Designing a nanobody against retinaldehyde-binding protein 1

The target was retinaldehyde-binding protein 1 from Tephritidae: MVVKPELEELVNVLEKWLKTQPHLPQAIEKPVLVRFIYSMFGDVEAAQRLIELNYALRNKHPHIFLQRDPTDQESQQLLQVADLLPLPGLTPDKNKLLLYRLIDYEADKFNFTASIKVFFMMADLRFVIPDEAGMCDGEVPIFDMAGYSLRHVARTVFSSLRVYMKFVQEAHPVRLKAIHVLNCPSYLDKVLTVVKPFIKSEVFKLVSVHLS

The starting nanobody, numbered straight along its chain like the target, was: EVQLVESGGGLVQPGGSLRLSCAASGFHIFFYDMAWFRQAPGKEREGVSGIDVYDEITYYADSVKGRFTISSDNAKNTVYLQMNSLRPEDTAVYYCARGEGRGPLTLPAETYVYWGKGTLVTVSS

Here is the predicted structure of the unmutated complex.
Amino acid sequence: MVVKPELEELVNVLEKWLKTQPHLPQAIEKPVLVRFIYSMFGDVEAAQRLIELNYALRNKHPHIFLQRDPTDQESQQLLQVADLLPLPGLTPDKNKLLLYRLIDYEADKFNFTASIKVFFMMADLRFVIPDEAGMCDGEVPIFDMAGYSLRHVARTVFSSLRVYMKFVQEAHPVRLKAIHVLNCPSYLDKVLTVVKPFIKSEVFKLVSVHLS
Amino acid sequence: EVQLVESGGGLVQPGGSLRLSCAASGFHIFFYDMAWFRQAPGKEREGVSGIDVYDEITYYADSVKGRFTISSDNAKNTVYLQMNSLRPEDTAVYYCARGEGRGPLTLPAETYVYWGKGTLVTVSS
């Protein structure tokens, strides 16, 4: 991965700092450090605090972040049920579109905690795999609710939802630009009742709802 | 606190040159779209030039292409506008502006969030 000289200088500061922090992983890949610096607009101290929170949350929830094998049966079964797709290219605003949708609508096959685990495995891969479209400025998740029934909602694991919401809003080294919810069902208000208590007001302002 | 301080304006004869500077503080210009706008008396503010410092991509209004050059010095956190072959119609207050991040490098003023106080450029005999 080719790192811009300005970012490389800041990444070097982070690498030196990490050597003084034995409680943090000592083998964080350079592309990951770039995302921490970039998401914090080059503010090294903010990036350091974000790294601290990020890895503290990972260590607190090893069943989501540390005990992961993308080839295991749980992950492969989730990938038979849902797409987690980075769309090719960048928007004119230099943002990466990320499509999340069901491909098998059977709710009994939907493993909520596995969806969170796979979500973060895919997110971590995006940090280290170069995108031919270049460095994105931010991300725009698109949640396609087609096929997502009240039976799926009933399978929500609140402990995993809490971890997911805390991590993506507070610890994820990503600039979140907008959130699109497509094909919203008539029971959207019920879905929002479940998730809204975990959403910060400034993040909720980014949400656009599109009816089917 | 985000601040943008323009300098380098002044009186110059037609055909002359000026170099404007925009010293930025409170953020790193590398992570944002930066632009120059200008406003002549009685006219609407218009985009002059923009730069995506990260990708090193520049944009120029048709009226200034070939005469003006936008650049940056990331170590000094400063954006420049080199203005050559100046004309009386270039007379205006020139403003430096910063976007919310990186995006399409176009010049609608509403996409720019922070503005300097401006520096006056007068081109006259």
């Amino acid at each position: 991965m080719v790192v811009k000289p300005e970012l490389e200088e800041l990444v070097n500061v982070l690498e030196k700092w990490l050597k003084t922090q034995p409680h943090l992983p000592q083998a964080i890949e350079k592309p990951v450090l770039v995302r921490f610096i970039y998401s914090m607009f080059g503010d090294v101290e903010a990036a350091q605090r974000l790294i601290e929170l990020n890895y503290a949350l990972r260590n607190k929830h090893p069943h989501i972040f540390l005990q992961r094998d993308p080839t295991d049966q749980e992950s492969q079964q989730l990938l038979q049920v849902a797409d987690l797709l980075p769309l090719p290219g960048l928007t004119p605003d230099k943002n990466k579109l990320l499509l999340y949708r069901l491909i098998d609508y059977e709710a009994d096959k939907f493993n909520f905690t596995a969806s969170i685990k796979v979500f973060f495995m895919m997110a971590d891969l995006r940090f280290v795999i170069p995108d031919e479209a270049g460095m994105c400025d931010g991300e725009v998740p698109i949640f396609d609710m087609a096929g997502y029934s009240l039976r799926h909602v009933a399978r929500t694991v609140f402990s995993s939802l809490r971890v997911y919401m805390k991590f993506v809003q507070e610890a994820h080294p990503v600039r979140l630009k907008a959130i699109h919810v497509l094909n919203c069902p008539s029971y959207l208000d019920k879905v929002l009742t479940v998730v809204k208590p975990f959403i910060k007001s400034e993040v909720f302002k980014l949400v656009s709802v599109h009816l089917s | 606190e985000v601040q943008l301080v323009e300098s380098g304006g002044g009186l110059v004869q037609p055909g002359g040159s000026l170099r404007l500077s925009c010293a930025a503080s409170g953020f790193h210009i590398f992570f944002y779209d930066m632009a120059w706008f200008r406003q002549a008396p009685g006219k609407e503010r218009e985009g002059v030039s923009g730069i995506d410092v990260y990708d090193e991509i520049t944009y120029y209004a048709d009226s200034v292409k070939g005469r003006f050059t936008i650049s940056s010095d990331n170590a000094k956190n400063t954006v420049y506008l080199q203005m050559n072959s100046l004309r009386p119609e270039d007379t205006a207050v020139y403003y430096c502006a910063r976007g919310e991040g990186r995006g399409p490098l176009t010049l609608p003023a509403e996409t720019y969030v922070y503005w300097g106080k401006g520096t006056l450029v007068t081109v006259s005999s």

Every structure and outcome here reflects a computer model's view of the interface, and none was measured in a lab.

1. The first variant made the change F30W in the nanobody's CDR1, where the phenylalanine lay against the target's K4, E6 and L7. The result was a large predicted loss. The model could not place the nanobody reliably, so there were no new contacts to inspect. Tryptophan's double ring may have been too bulky for the space beside these residues.

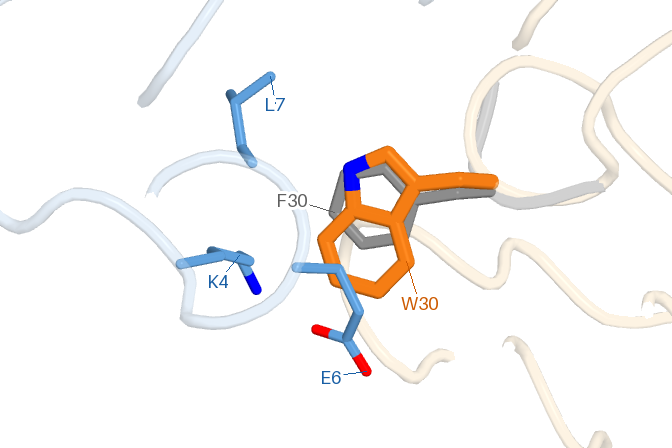
F30W near the target's K4, E6 and L7, with the old side chain in gray, the new one in orange and target residues in blue. Only one of the repeated predictions is pictured each time, with dashes for its possible hydrogen bonds; a bond that most other predictions lack is treated as absent in the text.

2. Next came Y54I in CDR2. The tyrosine rested on the target's K4, L7, Y38 and M135, and its backbone formed a hydrogen bond to K4. This variant was predicted to bind far more weakly, and no dependable binding arrangement emerged. A short, branched isoleucine probably could not span the surface that the long, flat tyrosine had covered.

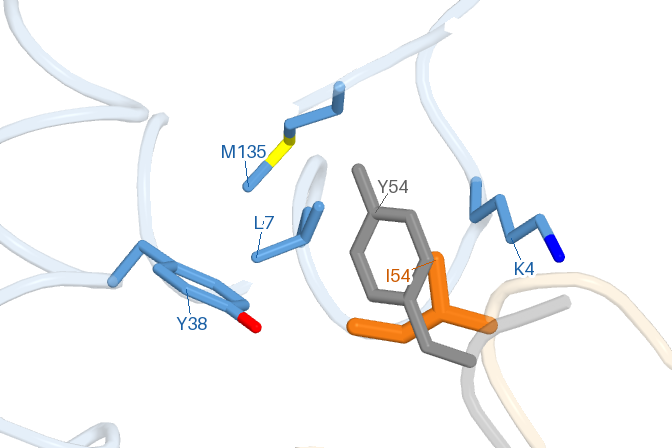
Y54I with the target's K4, L7, Y38 and M135.

3. Two CDR3 changes, P104R and T111S, were made together. The proline sat against the target's P92 and D93, while the threonine had no consistent contact. Predicted binding improved, and this became the best design so far. R104 lay against D93 and formed a salt bridge with it, S111 remained out of contact, and the nanobody's D52 lost its salt bridge to the target's K94. Pairing a positive side chain with an acidic one was the likeliest source of the gain, although neither change was tested alone.

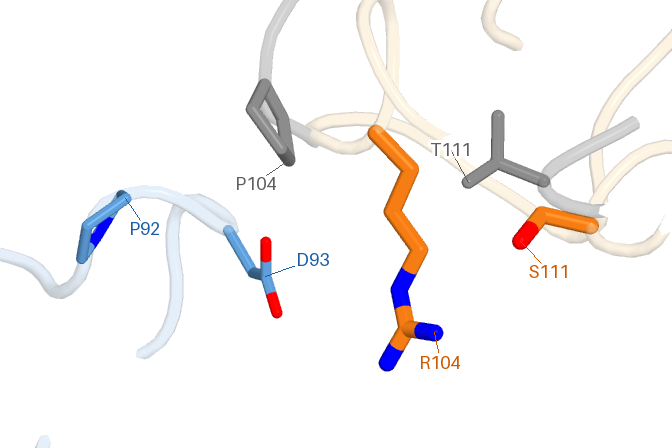
P104R and T111S, with the target's P92 and D93.

4. This variant combined Y54F with G103N in CDR3. Y54 still lay across the target's K4, L7, Y38 and M135, and G103 only grazed its P92, D93 and K94. The pair was computed to be strongly unfavorable, leaving the complex too uncertain to interpret. The tyrosine's hydroxyl may have mattered, or the loop may have needed glycine's small size and flexibility. The two effects could not be separated.

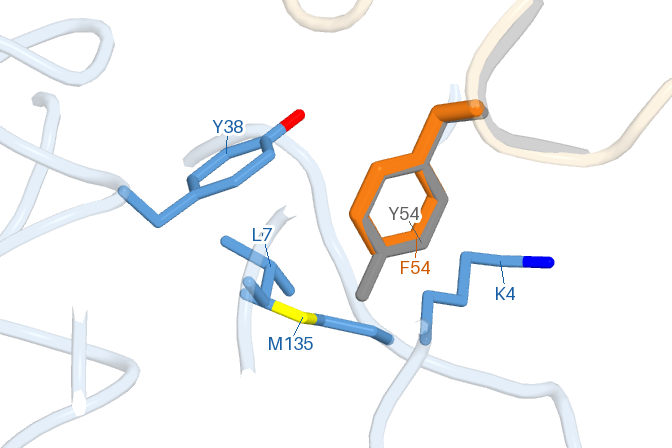
Y54F with the target's K4, L7, Y38 and M135.

5. T58A shortened a CDR2 residue that made no lasting contact with the target. Predicted binding was essentially unchanged, and the best design so far kept its threonine. The alanine made no regular contact either, suggesting that this side chain contributed little to the interface.

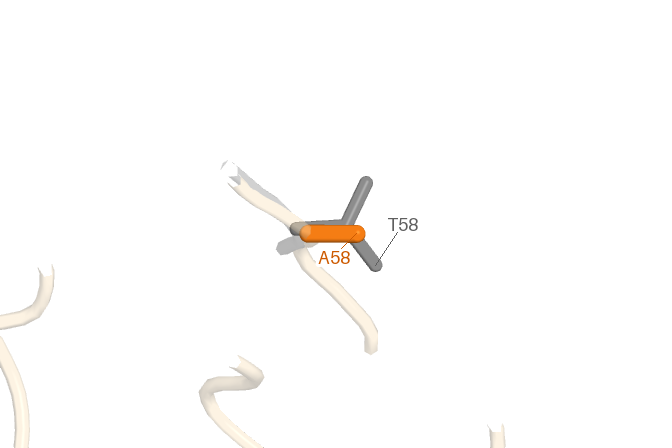
T58A, with no target residue close enough to be drawn.

6. F31W enlarged a CDR1 ring that nestled among the target's L7, L10, Y38, F41 and G42. The outcome was a predicted loss. Tryptophan kept those neighbors, reached I37 as well and made a hydrogen bond to the backbone of F41, but the nanobody's H28 lost touch with the target's G42. The added contacts did not explain the result. Perhaps phenylalanine already suited this largely hydrophobic patch, and the bigger ring nudged the loop out of position.

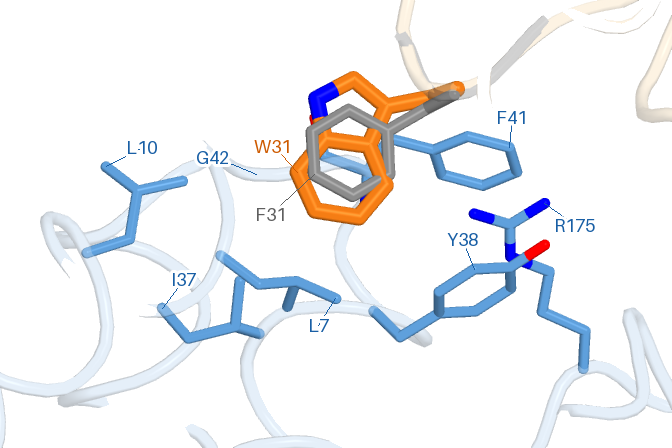
F31W with the target's L7, L10, I37, Y38, F41, G42 and R175.

7. R102L replaced a CDR3 arginine that hydrogen-bonded to the target's Y38 and to the backbone of its M135. The residue also leaned on the target's D137, bonded to it through its own backbone, and sat near the similarly charged K94. Predicted binding fell sharply, and the model found no convincing placement for the nanobody. Leucine has neither a charge nor side-chain hydrogen-bond donors, so it was probably a poor match for this polar site.

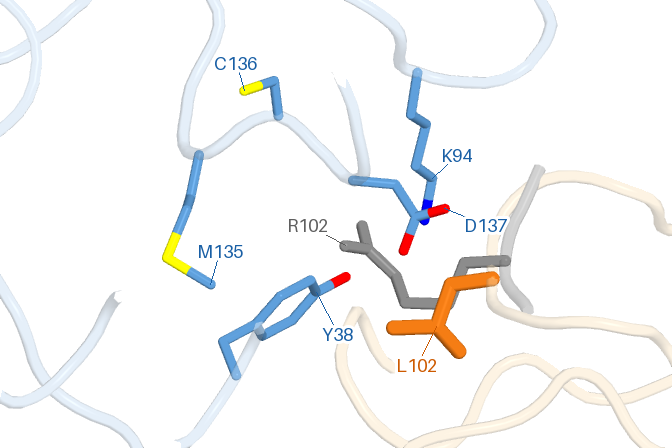
R102L with the target's Y38, K94, M135, C136 and D137.

8. F30I and Y54E were tried as a pair. Both original rings touched the target's K4 and L7, with F30 also meeting E6 and Y54 extending to Y38 and M135. A large predicted loss followed, with no trustworthy model of the complex. Removing both rings and bringing a negative charge to a partly hydrophobic surface plausibly undid the packing, though each change's share was unknown.

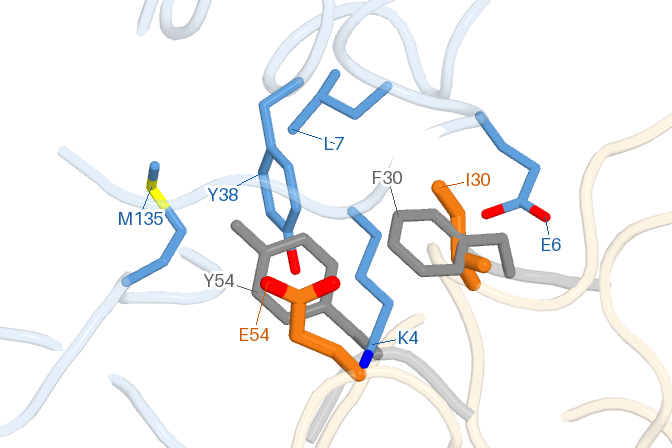
Y54E and F30I with the target's K4, E6, L7, Y38 and M135.

9. Y54G removed the side chain that lay over the target's K4, L7, Y38 and M135. The change was computed to be highly unfavorable, and the nanobody's position was again unresolved. Glycine could in principle still make the backbone hydrogen bond to K4, so the result suggested that the tyrosine side chain itself was needed, for packing or for holding the loop's shape.

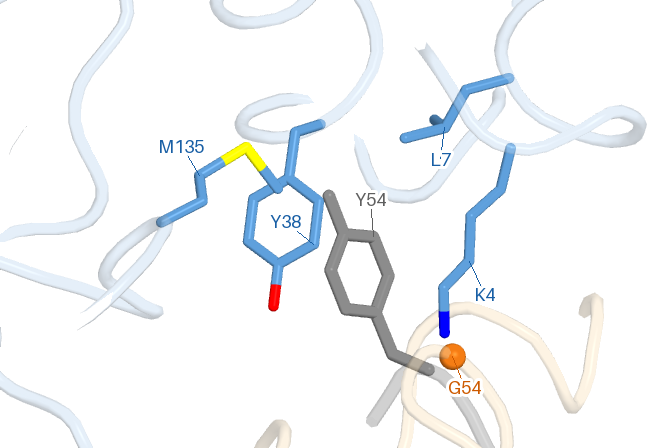
Y54G with the target's K4, L7, Y38 and M135.

10. In CDR1, H28K replaced a histidine that rested against the target's G42. The variant was predicted to bind more tightly and became the best design so far. The lysine kept the G42 contact and reached L10, while the nanobody's framework residue N74 regained its packing against the target's E6. No salt bridge appeared, so the benefit may have come from lysine's long, flexible chain fitting along the edge of the hydrophobic patch.

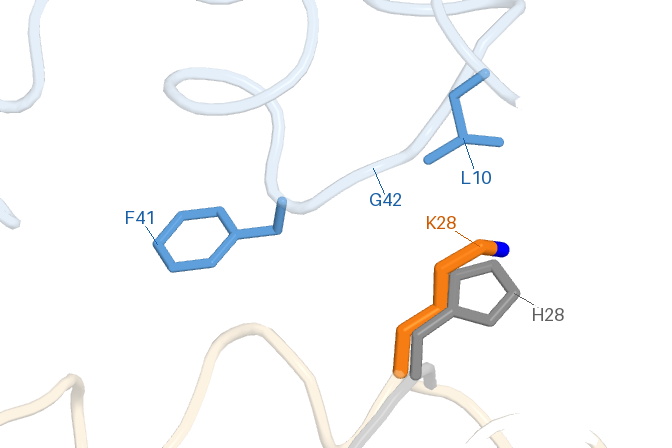
H28K with the target's L10, F41 and G42.

11. D33N neutralized a CDR1 aspartate that had no stable contact with the target. This gave a predicted gain, and the change joined the best design so far. N33 stayed out of contact too. Elsewhere, the nanobody's R104 settled against the target's P92, while its R102 lost a salt bridge to the target's D137. These shifts offered no clear explanation, although removing a charge might have altered how the binding loops sat.

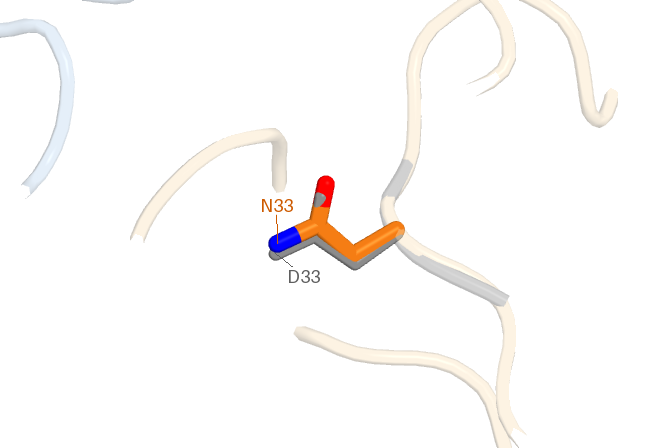
D33N, with no target residue near enough to be shown.

12. G101K and R104H were introduced together in CDR3. The glycine only brushed the target's D137 and R175, and the arginine touched P92 and formed a salt bridge with D93. Predicted binding was greatly reduced. Both new residues met D93, K101 through a salt bridge and H104 through a hydrogen bond. However, the nanobody's D55 lost its salt bridge to the target's K94, and its R102 shifted against K94 and lost the backbone hydrogen bond to D137. A rearranged loop seemed to cost more than the new bonds supplied, but neither change could be singled out.

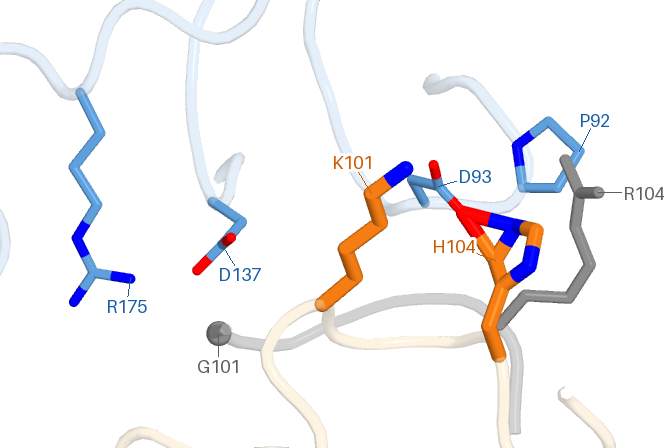
R104H and G101K with the target's P92, D93, D137 and R175.

13. G101L, made alone, added a hydrophobic side chain to the glycine that skimmed the target's D137 and R175. It was predicted to bind much more weakly. The leucine made only a glancing contact with the target's K177. The nanobody's R102 again shifted against K94 and lost its backbone bond to D137, and R104 slipped off P92. With similar disruption in both variants at position 101, glycine probably allowed a loop shape that larger residues did not.

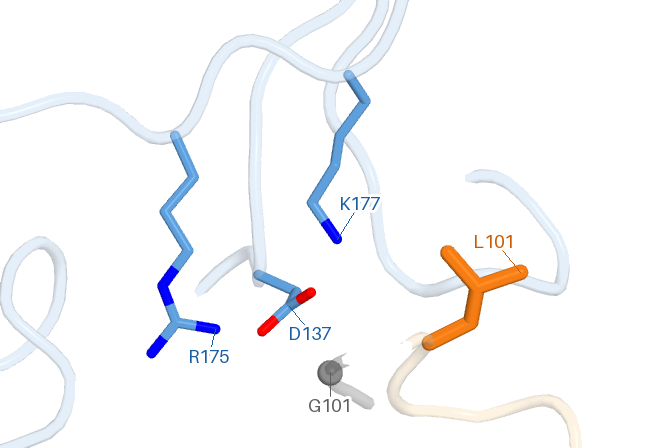
G101L with the target's D137, R175 and K177.

14. D52M changed a CDR2 aspartate that by now was only in faint contact with the target's K94. The swap was computed to be unfavorable. Methionine hardly met K94 either, the nanobody's D55 lost its salt bridge to that lysine, and its R102 no longer had its charge close to it. D52 may have helped indirectly, by keeping the area around K94 negative or by positioning its neighbors.

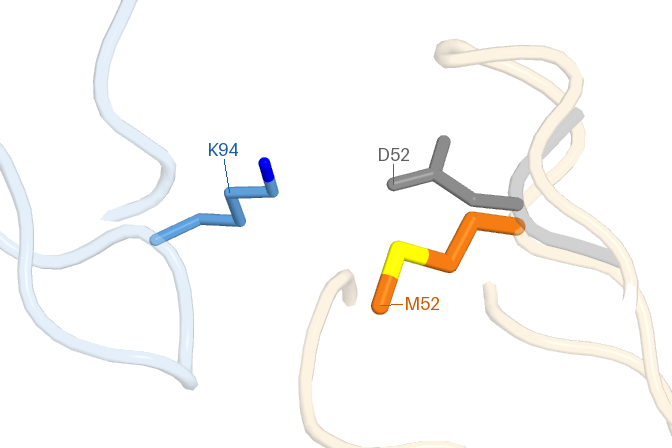
D52M with the target's K94.

15. F31M put a flexible chain in place of the ring that sat among the target's L7, L10, Y38, F41 and G42. Predicted binding was reduced. Methionine held on to Y38 and F41 but lost L7, L10 and G42. Since tryptophan had also fallen short, this patch appeared to need the particular size and shape of phenylalanine.

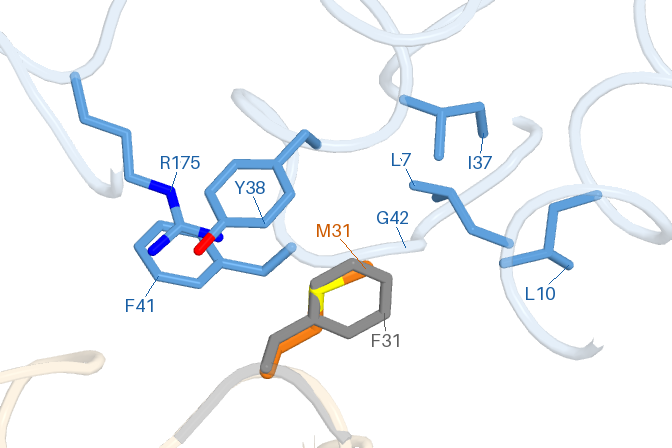
F31M with the target's L7, L10, I37, Y38, F41, G42 and R175.

16. R102Q substituted a neutral, polar residue for the arginine that engaged the target's Y38, M135 and D137 near K94. The model returned a large predicted loss. Glutamine preserved the hydrogen bond to Y38, along with the packing and backbone bond at D137, but lost the bond to the backbone of M135. Relieving the like-charge pairing with K94 evidently did not compensate. Together with the leucine result, this suggested that the site needed arginine's reach, hydrogen-bond donors and perhaps its charge.

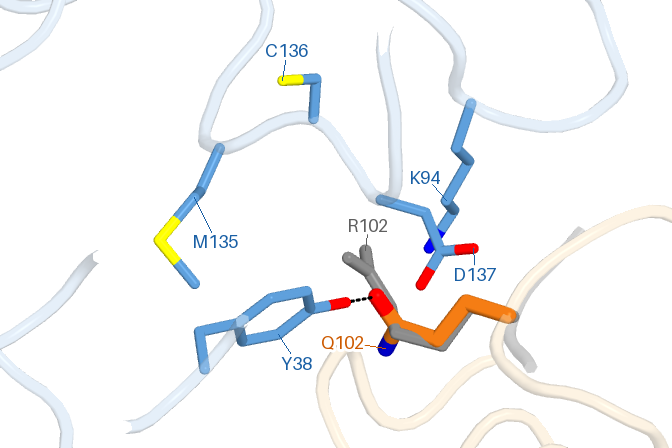
R102Q with the target's Y38, K94, M135, C136 and D137.

The best design overall came from variant 11 and carried H28K, D33N, P104R and T111S. Its predicted binding was far better than the starting nanobody's, and its interface was modelled with confidence.

Its sequence was: EVQLVESGGGLVQPGGSLRLSCAASGFKIFFYNMAWFRQAPGKEREGVSGIDVYDEITYYADSVKGRFTISSDNAKNTVYLQMNSLRPEDTAVYYCARGEGRGRLTLPAESYVYWGKGTLVTVSS

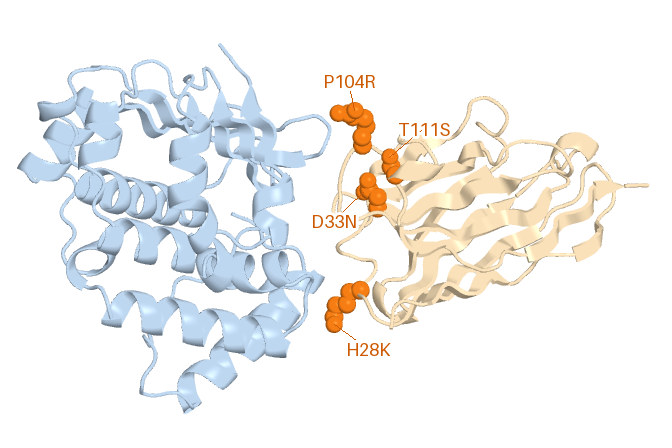
The whole final complex, with the target in pale blue, the nanobody in pale orange and the side chains that differ from the start as orange spheres.

Against this target, the predictions favored aromatic rings of the right size over the surface running from its K4, E6 and L7 to L10, Y38, F41 and M135. On the nanobody, that meant phenylalanine at 30 and 31 and tyrosine at 54. Lysine at 28 was preferred to histidine beside the target's G42, although its L10 contact was absent from the final model. The nanobody's Y32 and N74, never varied, also met the target's F41 and E6, respectively.

On the polar side, the predictions favored arginine at nanobody position 102, bonding to the target's Y38, M135 and D137. The best design also paired its R104 with the target's D93 and its D55 with the target's K94. Among positions with little direct contact, glycine was preferred at 101, aspartate at 52 and asparagine at 33.

The changes to avoid, by these predictions, were enlarging or removing the rings at 30 and 31, replacing Y54 or R102, adding bulk at 101 and making 52 hydrophobic. New contacts alone did not ensure a predicted gain, particularly when established ones were lost nearby.